The site on this AB hydrolase-1 domain-containing protein from Eubacteriales posed a mixed chemical problem: helices presented a broad patch of phenylalanine, leucine and isoleucine, while adjoining loops combined further nonpolar residues with lysine and arginine. A binder had to cover the oily surface without stranding those charges away from water or a polar partner.

Target sequence: MRNKQVIILVHGFNKNQSDMFTLKMHLIKLGYHCLTVNLPTRFGSLNDCTSVMKTQLEKLLSGVGYQKIHFVGHSMGGLIIRNYLANNSLPGLGRCVFISCPSKGSSLADKFCKLFPFITKILKSLNDLRVNALEIPNPKNTTNLEIGVIAGNKSNLLLGVFLKKENDGRVEVDSTKIETMTDFIIKPYGHKEIHYQPDTASLVDDFLLTGKFNSMR

Starting nanobody (VHH): QVQLVETGGGLVQAGGSLRLSCAASGNISGIVAMGWFRQAPGKQRELVAAILSNGDTEYADSVKGRFTISRDNTKGSVYLQMNSLKPEDTAVYYCAALYLDEDEGLDPYWGRGTQVTVSS

Predicted starting complex, target first:
């Protein structure tokens, strides 16, 4: 059933498409057709990245036969997917999985903007990542989009000491939650490693097939 | 990892000048901003001046027109020229660098600080 389903893999802040290749390889072995985008997440704003993704998707999906198009994003990649779907209609839209995505913003971004307020002139997305800085509307052409959220809770990064709530070293678990999410699961992984894990790929597959995570993973 | 070493602090009379230097070493290719913060006794650490990787500069209002930040692109060094110094400029001055980690980290690195004392 996976052989006519396309997954768009969207990388996070200050990365490129290669950060999604491990997850891509796992999903290809499961029978998906996987496409990656390469976005200017280092110096581009959320809107800049969304515009670039729109152009890339127009080319990538041209002439491709598919039944469903799914999205999987890591970190900021989940925000880019949401922003894209809020502003664009996509025939055959399937399910979304957001992995360690700061949907409510990042308290680390808040702290950095207070200490270094001018840094957003270069790192434009930090302004988009501040707590409560974003109100991304629901997707234009559906009221029942199924969204799975995977959060990490292993605070294994230096700046994670400034996060007081359960977190993955960059993003607090509570910040990953979306009011309309279909399912939610926490895994004992840090921000940098969560999307590289084989059981993360299995959870993505479970959600794309059934709309639920298998908690026994 | 980035290491920062400040030099140039000291004692100076009001109206005088000092030049602070900060040398960055280690893996410096990821630095997106460098600058100076200061902390007076009993006060919070505050920004003094910063230079961004695109060349833009920022200054605290209290030092505009008196302080100039600059960078030696060949050495990765950052300088703070402090003119028309006032007793209220007395503080420990810290060099800071913001390092953009390829794994989505924005890591601040701090020097050990150098004392600047402006006597009336």
């Amino acid at each position: 059933m996976r052989n006519k389903q396309v997954i768009i893999l969207v990388h996070g802040f200050n990365k490129n498409q290669s950060d999604m290749f491990t997850l891509k390889m796992h999903l290809i072995k499961l029978g998906y057709h996987c496409l990656t985008v390469n976005l200017p997440t280092r110096f581009g704003s959320l809107n800049d990245c969304t515009s670039v993704m729109k152009t890339q998707l127009e080319k990538l999906l041209s002439g491709v036969g598919y039944q469903k198009i799914h999205f999987v994003g890591h970190s900021m990649g989940g925000l880019i997917i949401r922003n894209y779907l809020a502003n664009n209609s996509l025939p055959g839209l399937g399910r979304c999985v957001f992995i360690s995505c700061p949907s409510k913003g990042s308290s680390l971004a808040d702290k950095f903007c207070k200490l270094f307020p001018f840094i957003t002139k270069i790192l434009k997305s930090l302004n988009d990542l501040r707590v409560n800085a974003l109100e991304i509307p629901n997707p234009k052409n559906t009221t029942n989009l199924e969204i799975g959220v995977i959060a990490g809770n292993k605070s294994n990064l230096l700046l994670g000491v400034f996060l007081k709530k359960e977190n993955d070293g960059r993003v607090e678990v509570d910040s990953t939650k979306i009011e309309t999410m279909t399912d939610f699961i926490i895994k004992p992984y840090g921000h940098k490693e969560i999307h590289y894990q084989p059981d993360t790929a299995s959870l993505v597959d479970d959600f794309l097939l059934t709309g639920k995570f298998n908690s026994m993973r | 990892q980035v290491q920062l070493v400040e030099t140039g602090g000291g004692l100076v009379q009001a109206g005088g000048s000092l030049r602070l230097s900060c040398a960055a070493s280690g893996n410096i290719s990821g630095i997106v901003a460098m600058g100076w913060f200061r902390q007076a006794p009993g006060k919070q650490r505050e920004l003094v001046a910063a230079i961004l990787s695109n060349g833009d500069t920022e200054y605290a209002d209290s030092v505009k027109g008196r302080f100039t930040i600059s960078r030696d692109n060949t050495k990765g060094s950052v300088y703070l020229q402090m003119n028309s110094l006032k007793p209220e400029d007395t503080a420990v001055y810290y060099c800071a660098a913001l390092y953009l980690d390829e794994d989505e980290g924005l890591d601040p690195y701090w020097g050990r600080g150098t004392q600047v004392t402006v006597s009336s």

Structures and outcomes were computed rather than measured, with each effect resting on how a structure prediction rated the interface. Numbering runs sequentially along each chain, without an antibody scheme, and residues belong to the binder unless marked as the target's. Each mutant was made from, and compared with, the best design so far, the incumbent.

The mutation L to W at position 100 was predicted to be damaging. In CDR3, L100 had packed against target F13, N14, R42 and L123, whereas the mutant could not be placed with confidence. The rigid indole may have been too large for a space that accommodated leucine.

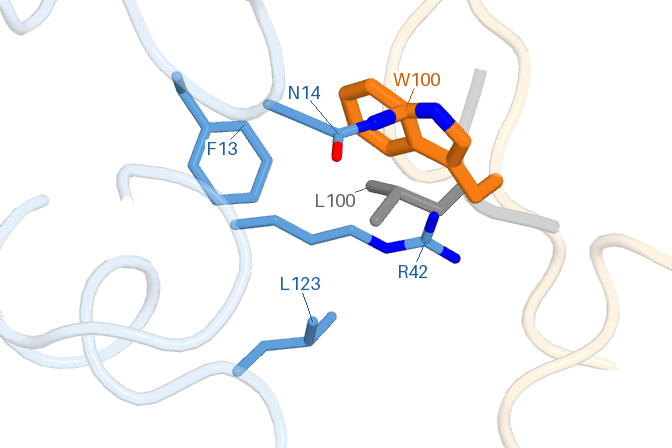
L to W at position 100, with the old side chain in gray, the new one in orange and target F13, N14, R42 and L123 in blue. Only one of the repeated predictions is pictured each time, with dashes for its possible hydrogen bonds; the text follows the consensus of the predictions, so the two can differ.

Computed binding went down with V to Q at position 32. This CDR1 valine had only grazed target R42, I119, I122 and L123, and no reliable pose emerged with glutamine. A longer, polar side chain plausibly suited those mostly aliphatic surroundings poorly.

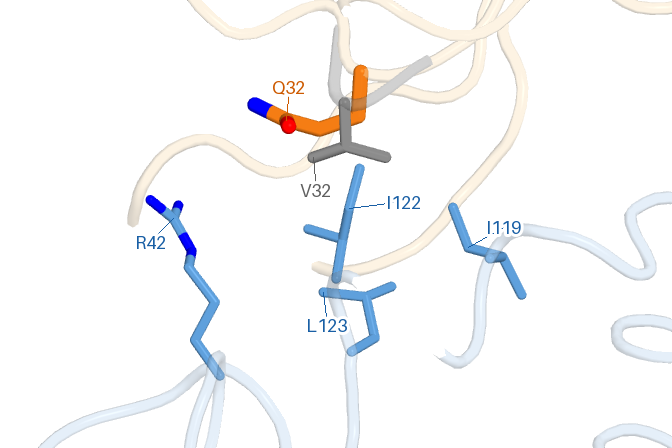
V to Q at position 32, beside target R42, I119, I122 and L123.

The calculation disfavored L to W at position 52. From CDR2, L52 had rested on target F118, K121 and I122. The mutant's binding mode was uncertain, but since tryptophan is also hydrophobic, size or shape was the likelier difficulty.

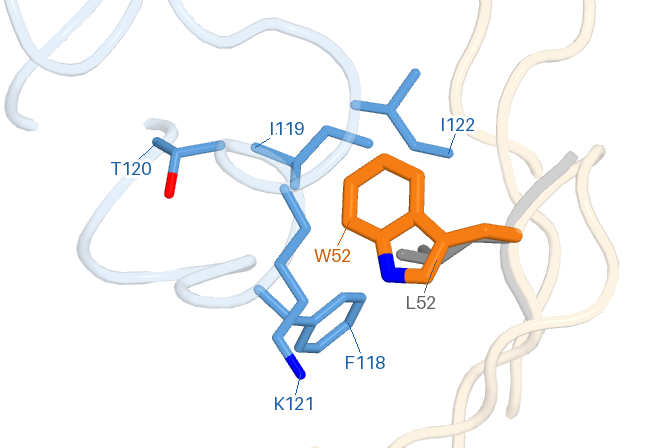
L to W at position 52, laid onto the earlier design's pose near target F118, K121 and I122.

Changing E to K at position 102 lowered computed binding. E102 in CDR3 had hydrogen-bonded through its backbone to target K15, and the mutant lacked a dependable pose. Although that bond did not involve the side chain, a positive charge may have been unwelcome beside the target's basic loops.

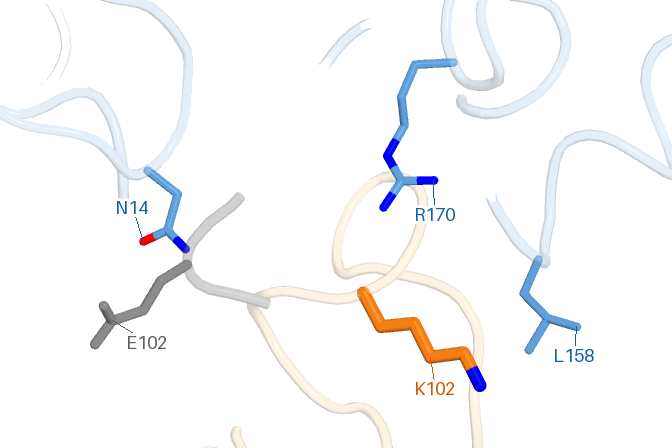
E to K at position 102, laid onto the earlier design's pose near target N14, L158 and R170.

A mutant combining G to N at position 30, A to V at position 33 and E to Q at position 104 was predicted to be advantageous. In CDR1, two marginal contacts became definite: N30 hydrogen-bonded to target R42, and the larger V33 packed against target F116, F118 and I119. In CDR3, E104 had engaged target F13, K15, R170 and H191, whereas Q104, whose amide can donate a hydrogen bond, bonded to the backbone of target L158.

Elsewhere, L98 reached target F112 and L106 reached target L126, while D103 lost its salt bridge to target K15 and W110 left target F116. Fuller coverage of the nonpolar patch may have outweighed the losses, although no single mutation could be credited. All three were carried forward.

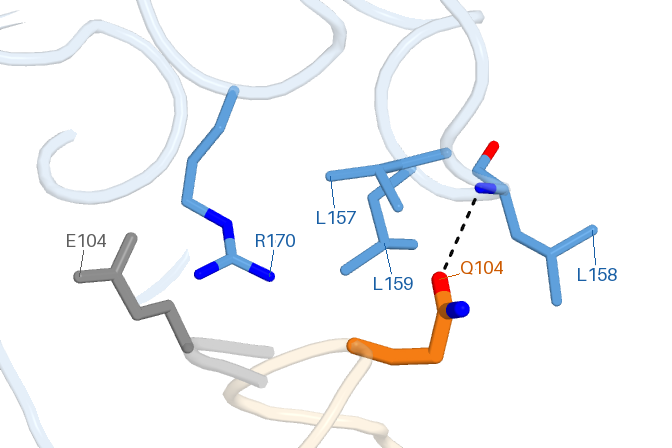
E to Q at position 104, with the old binder laid onto the new pose near target L157, L158, L159 and R170.

On this new incumbent, V to T at position 32 was strongly disfavored by the calculation. V32 had lain at the edge of target I119, I122 and L123, and the mutant had no trustworthy placement. Threonine nearly matches valine in shape, so this result and the glutamine one together pointed to polarity as the liability.

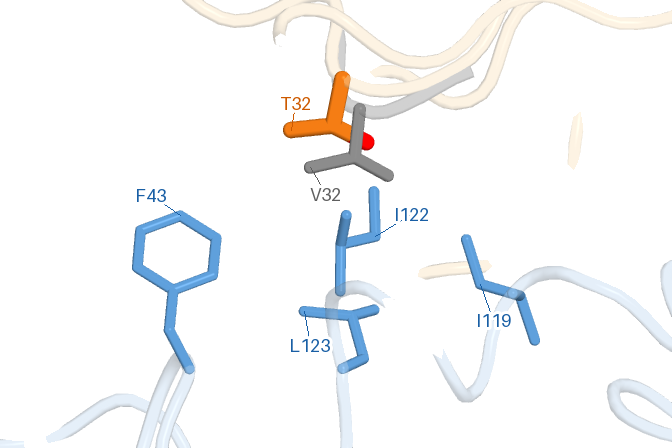
V to T at position 32, laid onto the earlier design's pose near target F43, I119, I122 and L123.

With M to V at position 34, computed binding went up sharply. Neither residue at this CDR1 position made steady contact with the target. However, framework F37 gained packing on target L115, and framework L47 and CDR2 A50 on target F116, while V33 lost target F118 and L98 lost target I119. Position 34 usually faces the nanobody core, so the shorter, branched side chain may have acted indirectly by reseating the binding face. This mutant became the incumbent.

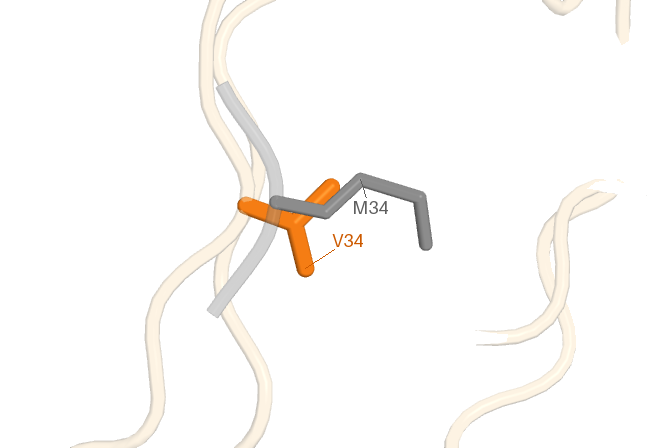
M to V at position 34, with no target residue close enough to be drawn.

The mutation L to F at position 98 was predicted to be severely damaging. L98 in CDR3 had sat against target F112 and F116, and the mutant complex was not confidently modelled. Aromatic neighbors do not guarantee room for another ring, and leucine probably fitted their contours better.

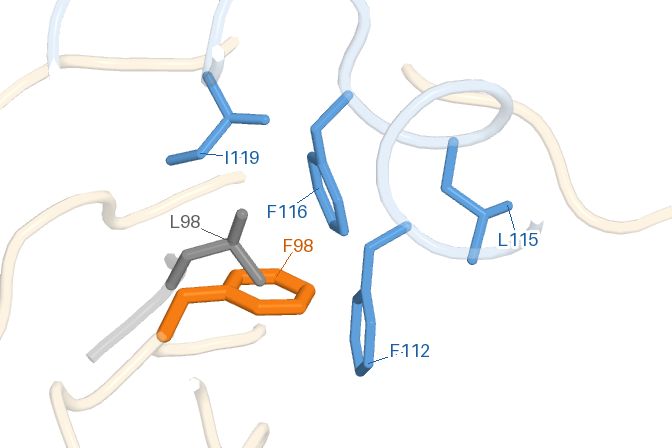
L to F at position 98, among target F112, L115, F116 and I119.

Computed binding fell steeply with G to S at position 105. Where the CDR3 glycine had scarcely met target R170, serine formed a hydrogen bond, and L98 regained target I119. Yet the backbone bond from Q104 to target R170 disappeared, and L47 and A50 both lost target F116. Adding a side chain may have reshaped the loop at the expense of the wider interface.

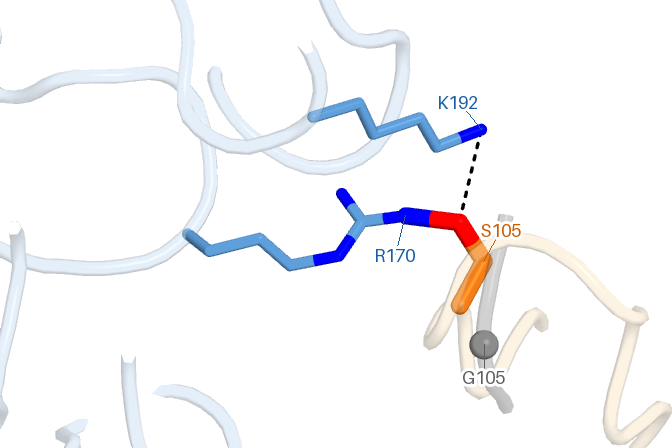
G to S at position 105, near target R170 and K192.

The calculation disfavored G to W at position 105, though less heavily. Tryptophan packed extensively against target F13, L108, A109, F112, L126, L129 and R170, and L52 gained contact with target K121. These contacts did not explain the decline. Taken with the serine result, it suggested that the loop relied on the backbone freedom of glycine.

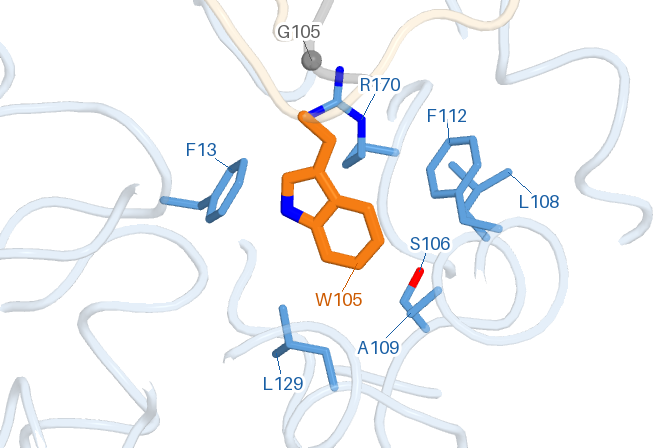
G to W at position 105, among target F13, L108, A109, F112, L129 and R170.

Changing Q to R at position 104 was predicted to be highly damaging. The backbone of Q104 had hydrogen-bonded to target R170, and the arginine mutant found no convincing pose. Repulsion from target R170 and nearby target K192 was a plausible cause, as was the added length.

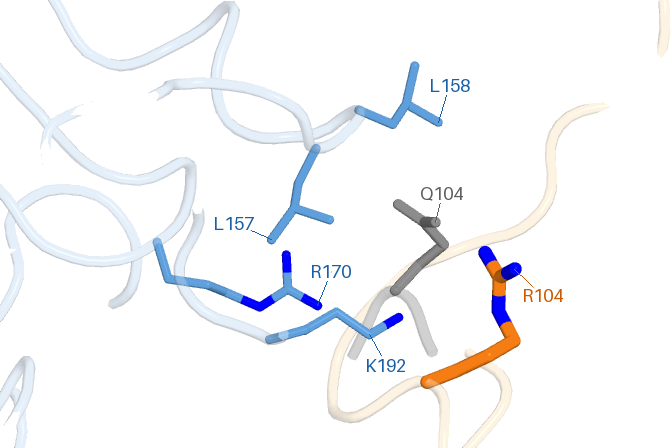
Q to R at position 104, near target L157, L158, R170 and K192.

For N to M at position 54, computed binding went down markedly. N54 in CDR2 had leaned on target I122, and the mutant's placement was unreliable. That nonpolar contact did not account for the result; asparagine may instead have supported the CDR2 turn, as it often does in tight loops.

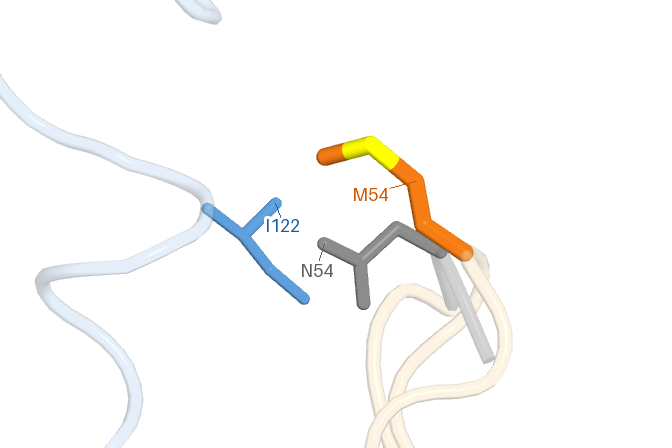
N to M at position 54, beside target I122.

The mutation N to D at position 30 was heavily disfavored by the calculation. In the incumbent, N30 only brushed target R42. Aspartate could in principle have paired with that arginine, but no credible complex emerged, and so slight an original contact left the size of the loss unexplained.

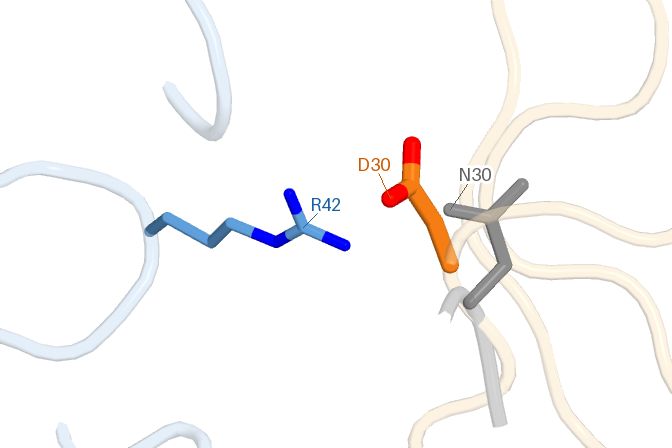
N to D at position 30, beside target R42.

A large drop in computed binding followed D to S at position 103. This CDR3 aspartate had made backbone hydrogen bonds to target R170 and K192, while the mutant could not be positioned reliably. Serine retains the same backbone groups, so the carboxylate probably contributed by complementing the basic surroundings or organizing the loop.

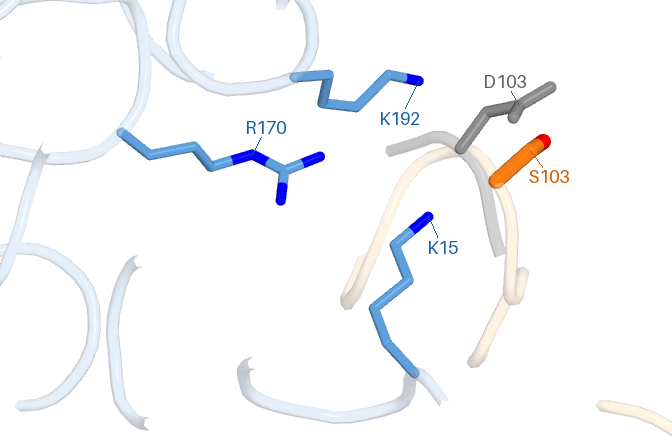
D to S at position 103, near target K15, R170 and K192.

The calculation favored D to S at position 107. Both residues at this CDR3 position made only glancing contact with target L159. Elsewhere, L98 recovered its packing on target I119 and Q104 its hydrogen bond to the backbone of target L158, while D101 lost a backbone bond to target N14. Removing a charge beside a nonpolar residue may have let the loop settle more closely. The mutation was kept in the incumbent.

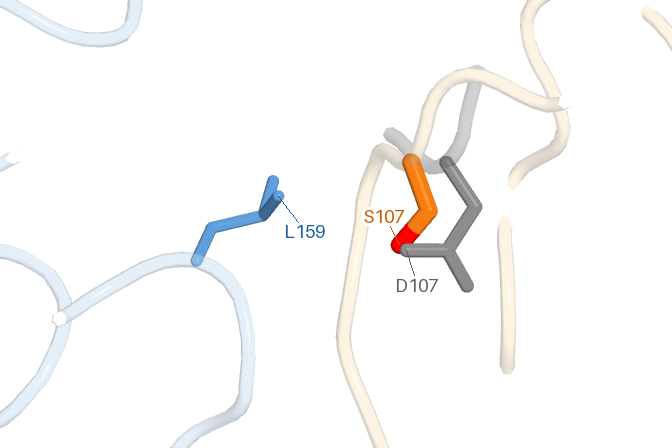
D to S at position 107, beside target L159.

Computed binding went down with Q to M at position 104. Methionine kept the backbone bond to target R170 but lost both the packing and the hydrogen bond with target L158. D103 also lost its salt bridge to target K192, although D101 regained its bond to target N14. Alongside the glutamate and arginine variants, this suggested a preference for a neutral side chain able to donate a hydrogen bond.

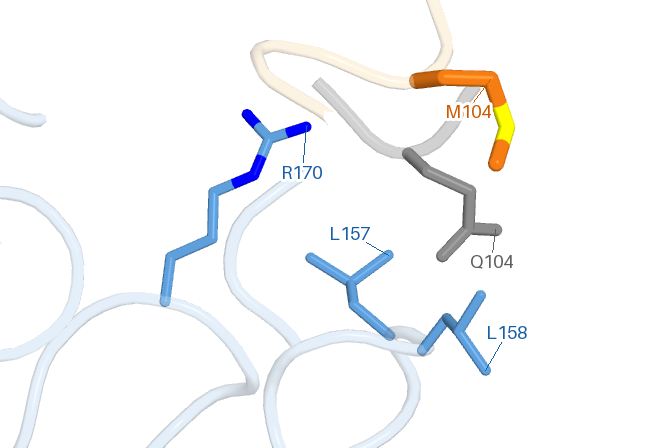
Q to M at position 104, near target L157, L158 and R170.

Together, S to D at position 53, D to F at position 103 and P to L at position 108 were predicted to be very damaging. S53 in CDR2 had lightly touched target I122, D103 had held target K192 by a salt bridge and a backbone bond, and P108 in CDR3 had packed against target L159. The mutant's pose was uncertain. A new charge near isoleucine, a lost ion pair or a loosened loop could each have contributed, and their effects could not be separated.

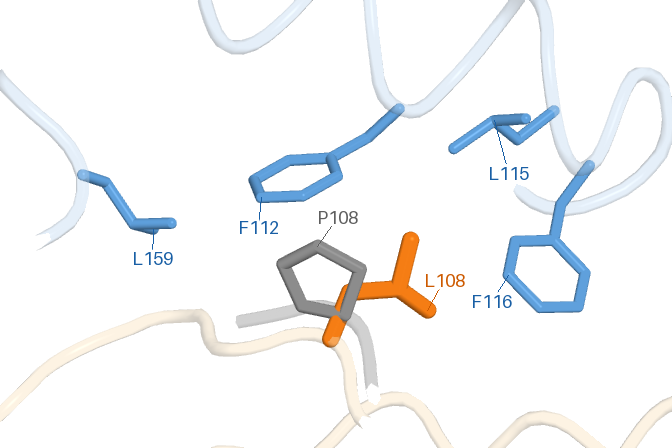
P to L at position 108, near target F112, L115, F116 and L159.

The combination of V to M at position 34, A to F at position 97 and L to W at position 100 was strongly disfavored by the calculation. V34 and A97 had been at the fringe of target F116, and L100 had rested on target F13, N14 and R42. No dependable complex was obtained. Because this mutant reversed one favored mutation and repeated a disfavored one, the effect of F97 itself remained unknown.

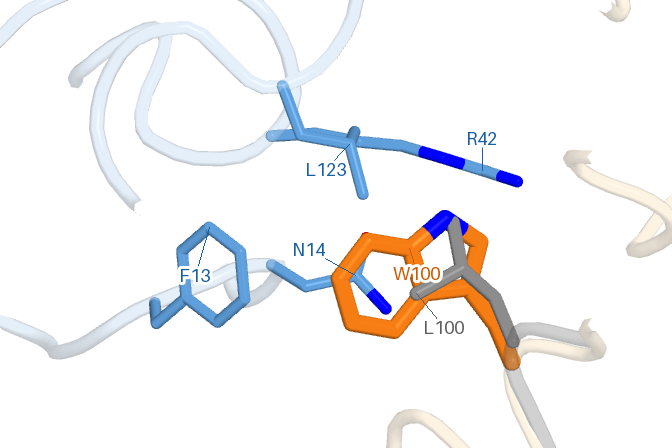
L to W at position 100, among target F13, N14, R42 and L123.

The best design overall carried G to N at position 30, A to V at position 33, M to V at position 34, E to Q at position 104 and D to S at position 107. Its interface was confidently modelled, and its predicted binding was far better than that of the starting nanobody.

Final sequence: QVQLVETGGGLVQAGGSLRLSCAASGNISNIVVVGWFRQAPGKQRELVAAILSNGDTEYADSVKGRFTISRDNTKGSVYLQMNSLKPEDTAVYYCAALYLDEDQGLSPYWGRGTQVTVSS

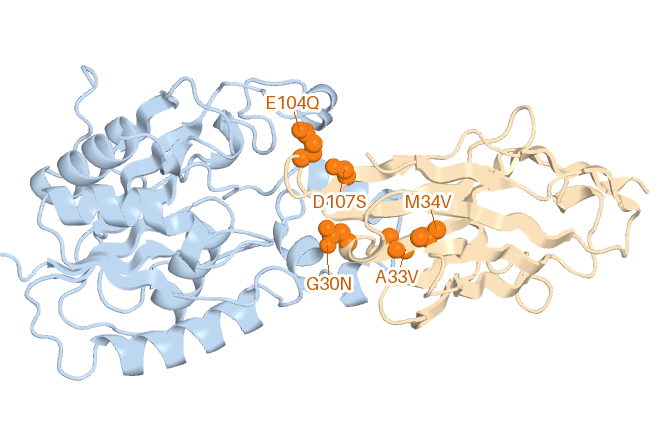
The whole final complex, with the target in pale blue, the binder in pale orange and side chains that differ from the start as orange spheres.

The predictions favored a closely fitted nonpolar surface over the target's hydrophobic patch. V33, F37, L47, A50 and L98 surrounded target F116, while V32 and L52 met target I119, F37 and W110 covered target L115, and L106 lay against target F112, L123 and L126. L100 and P108 extended the packing to target F13 and L159, respectively. At the polar margins, the preferred design paired acidic E58 and D103 with target K121 and K192, and used the neutral amide of Q104 to reach the backbone of target L158.

The calculations also favored valine at position 34, serine at 107, glycine at 105 and asparagine at 30 and 54, despite their limited direct contact. They argued against aromatic replacements for the leucines at 52, 98 and 100, polar residues at 32, positive charge at 102 or 104, and removal of the acid at 103. Extra contacts alone did not ensure better computed binding, as both replacements of G105 showed.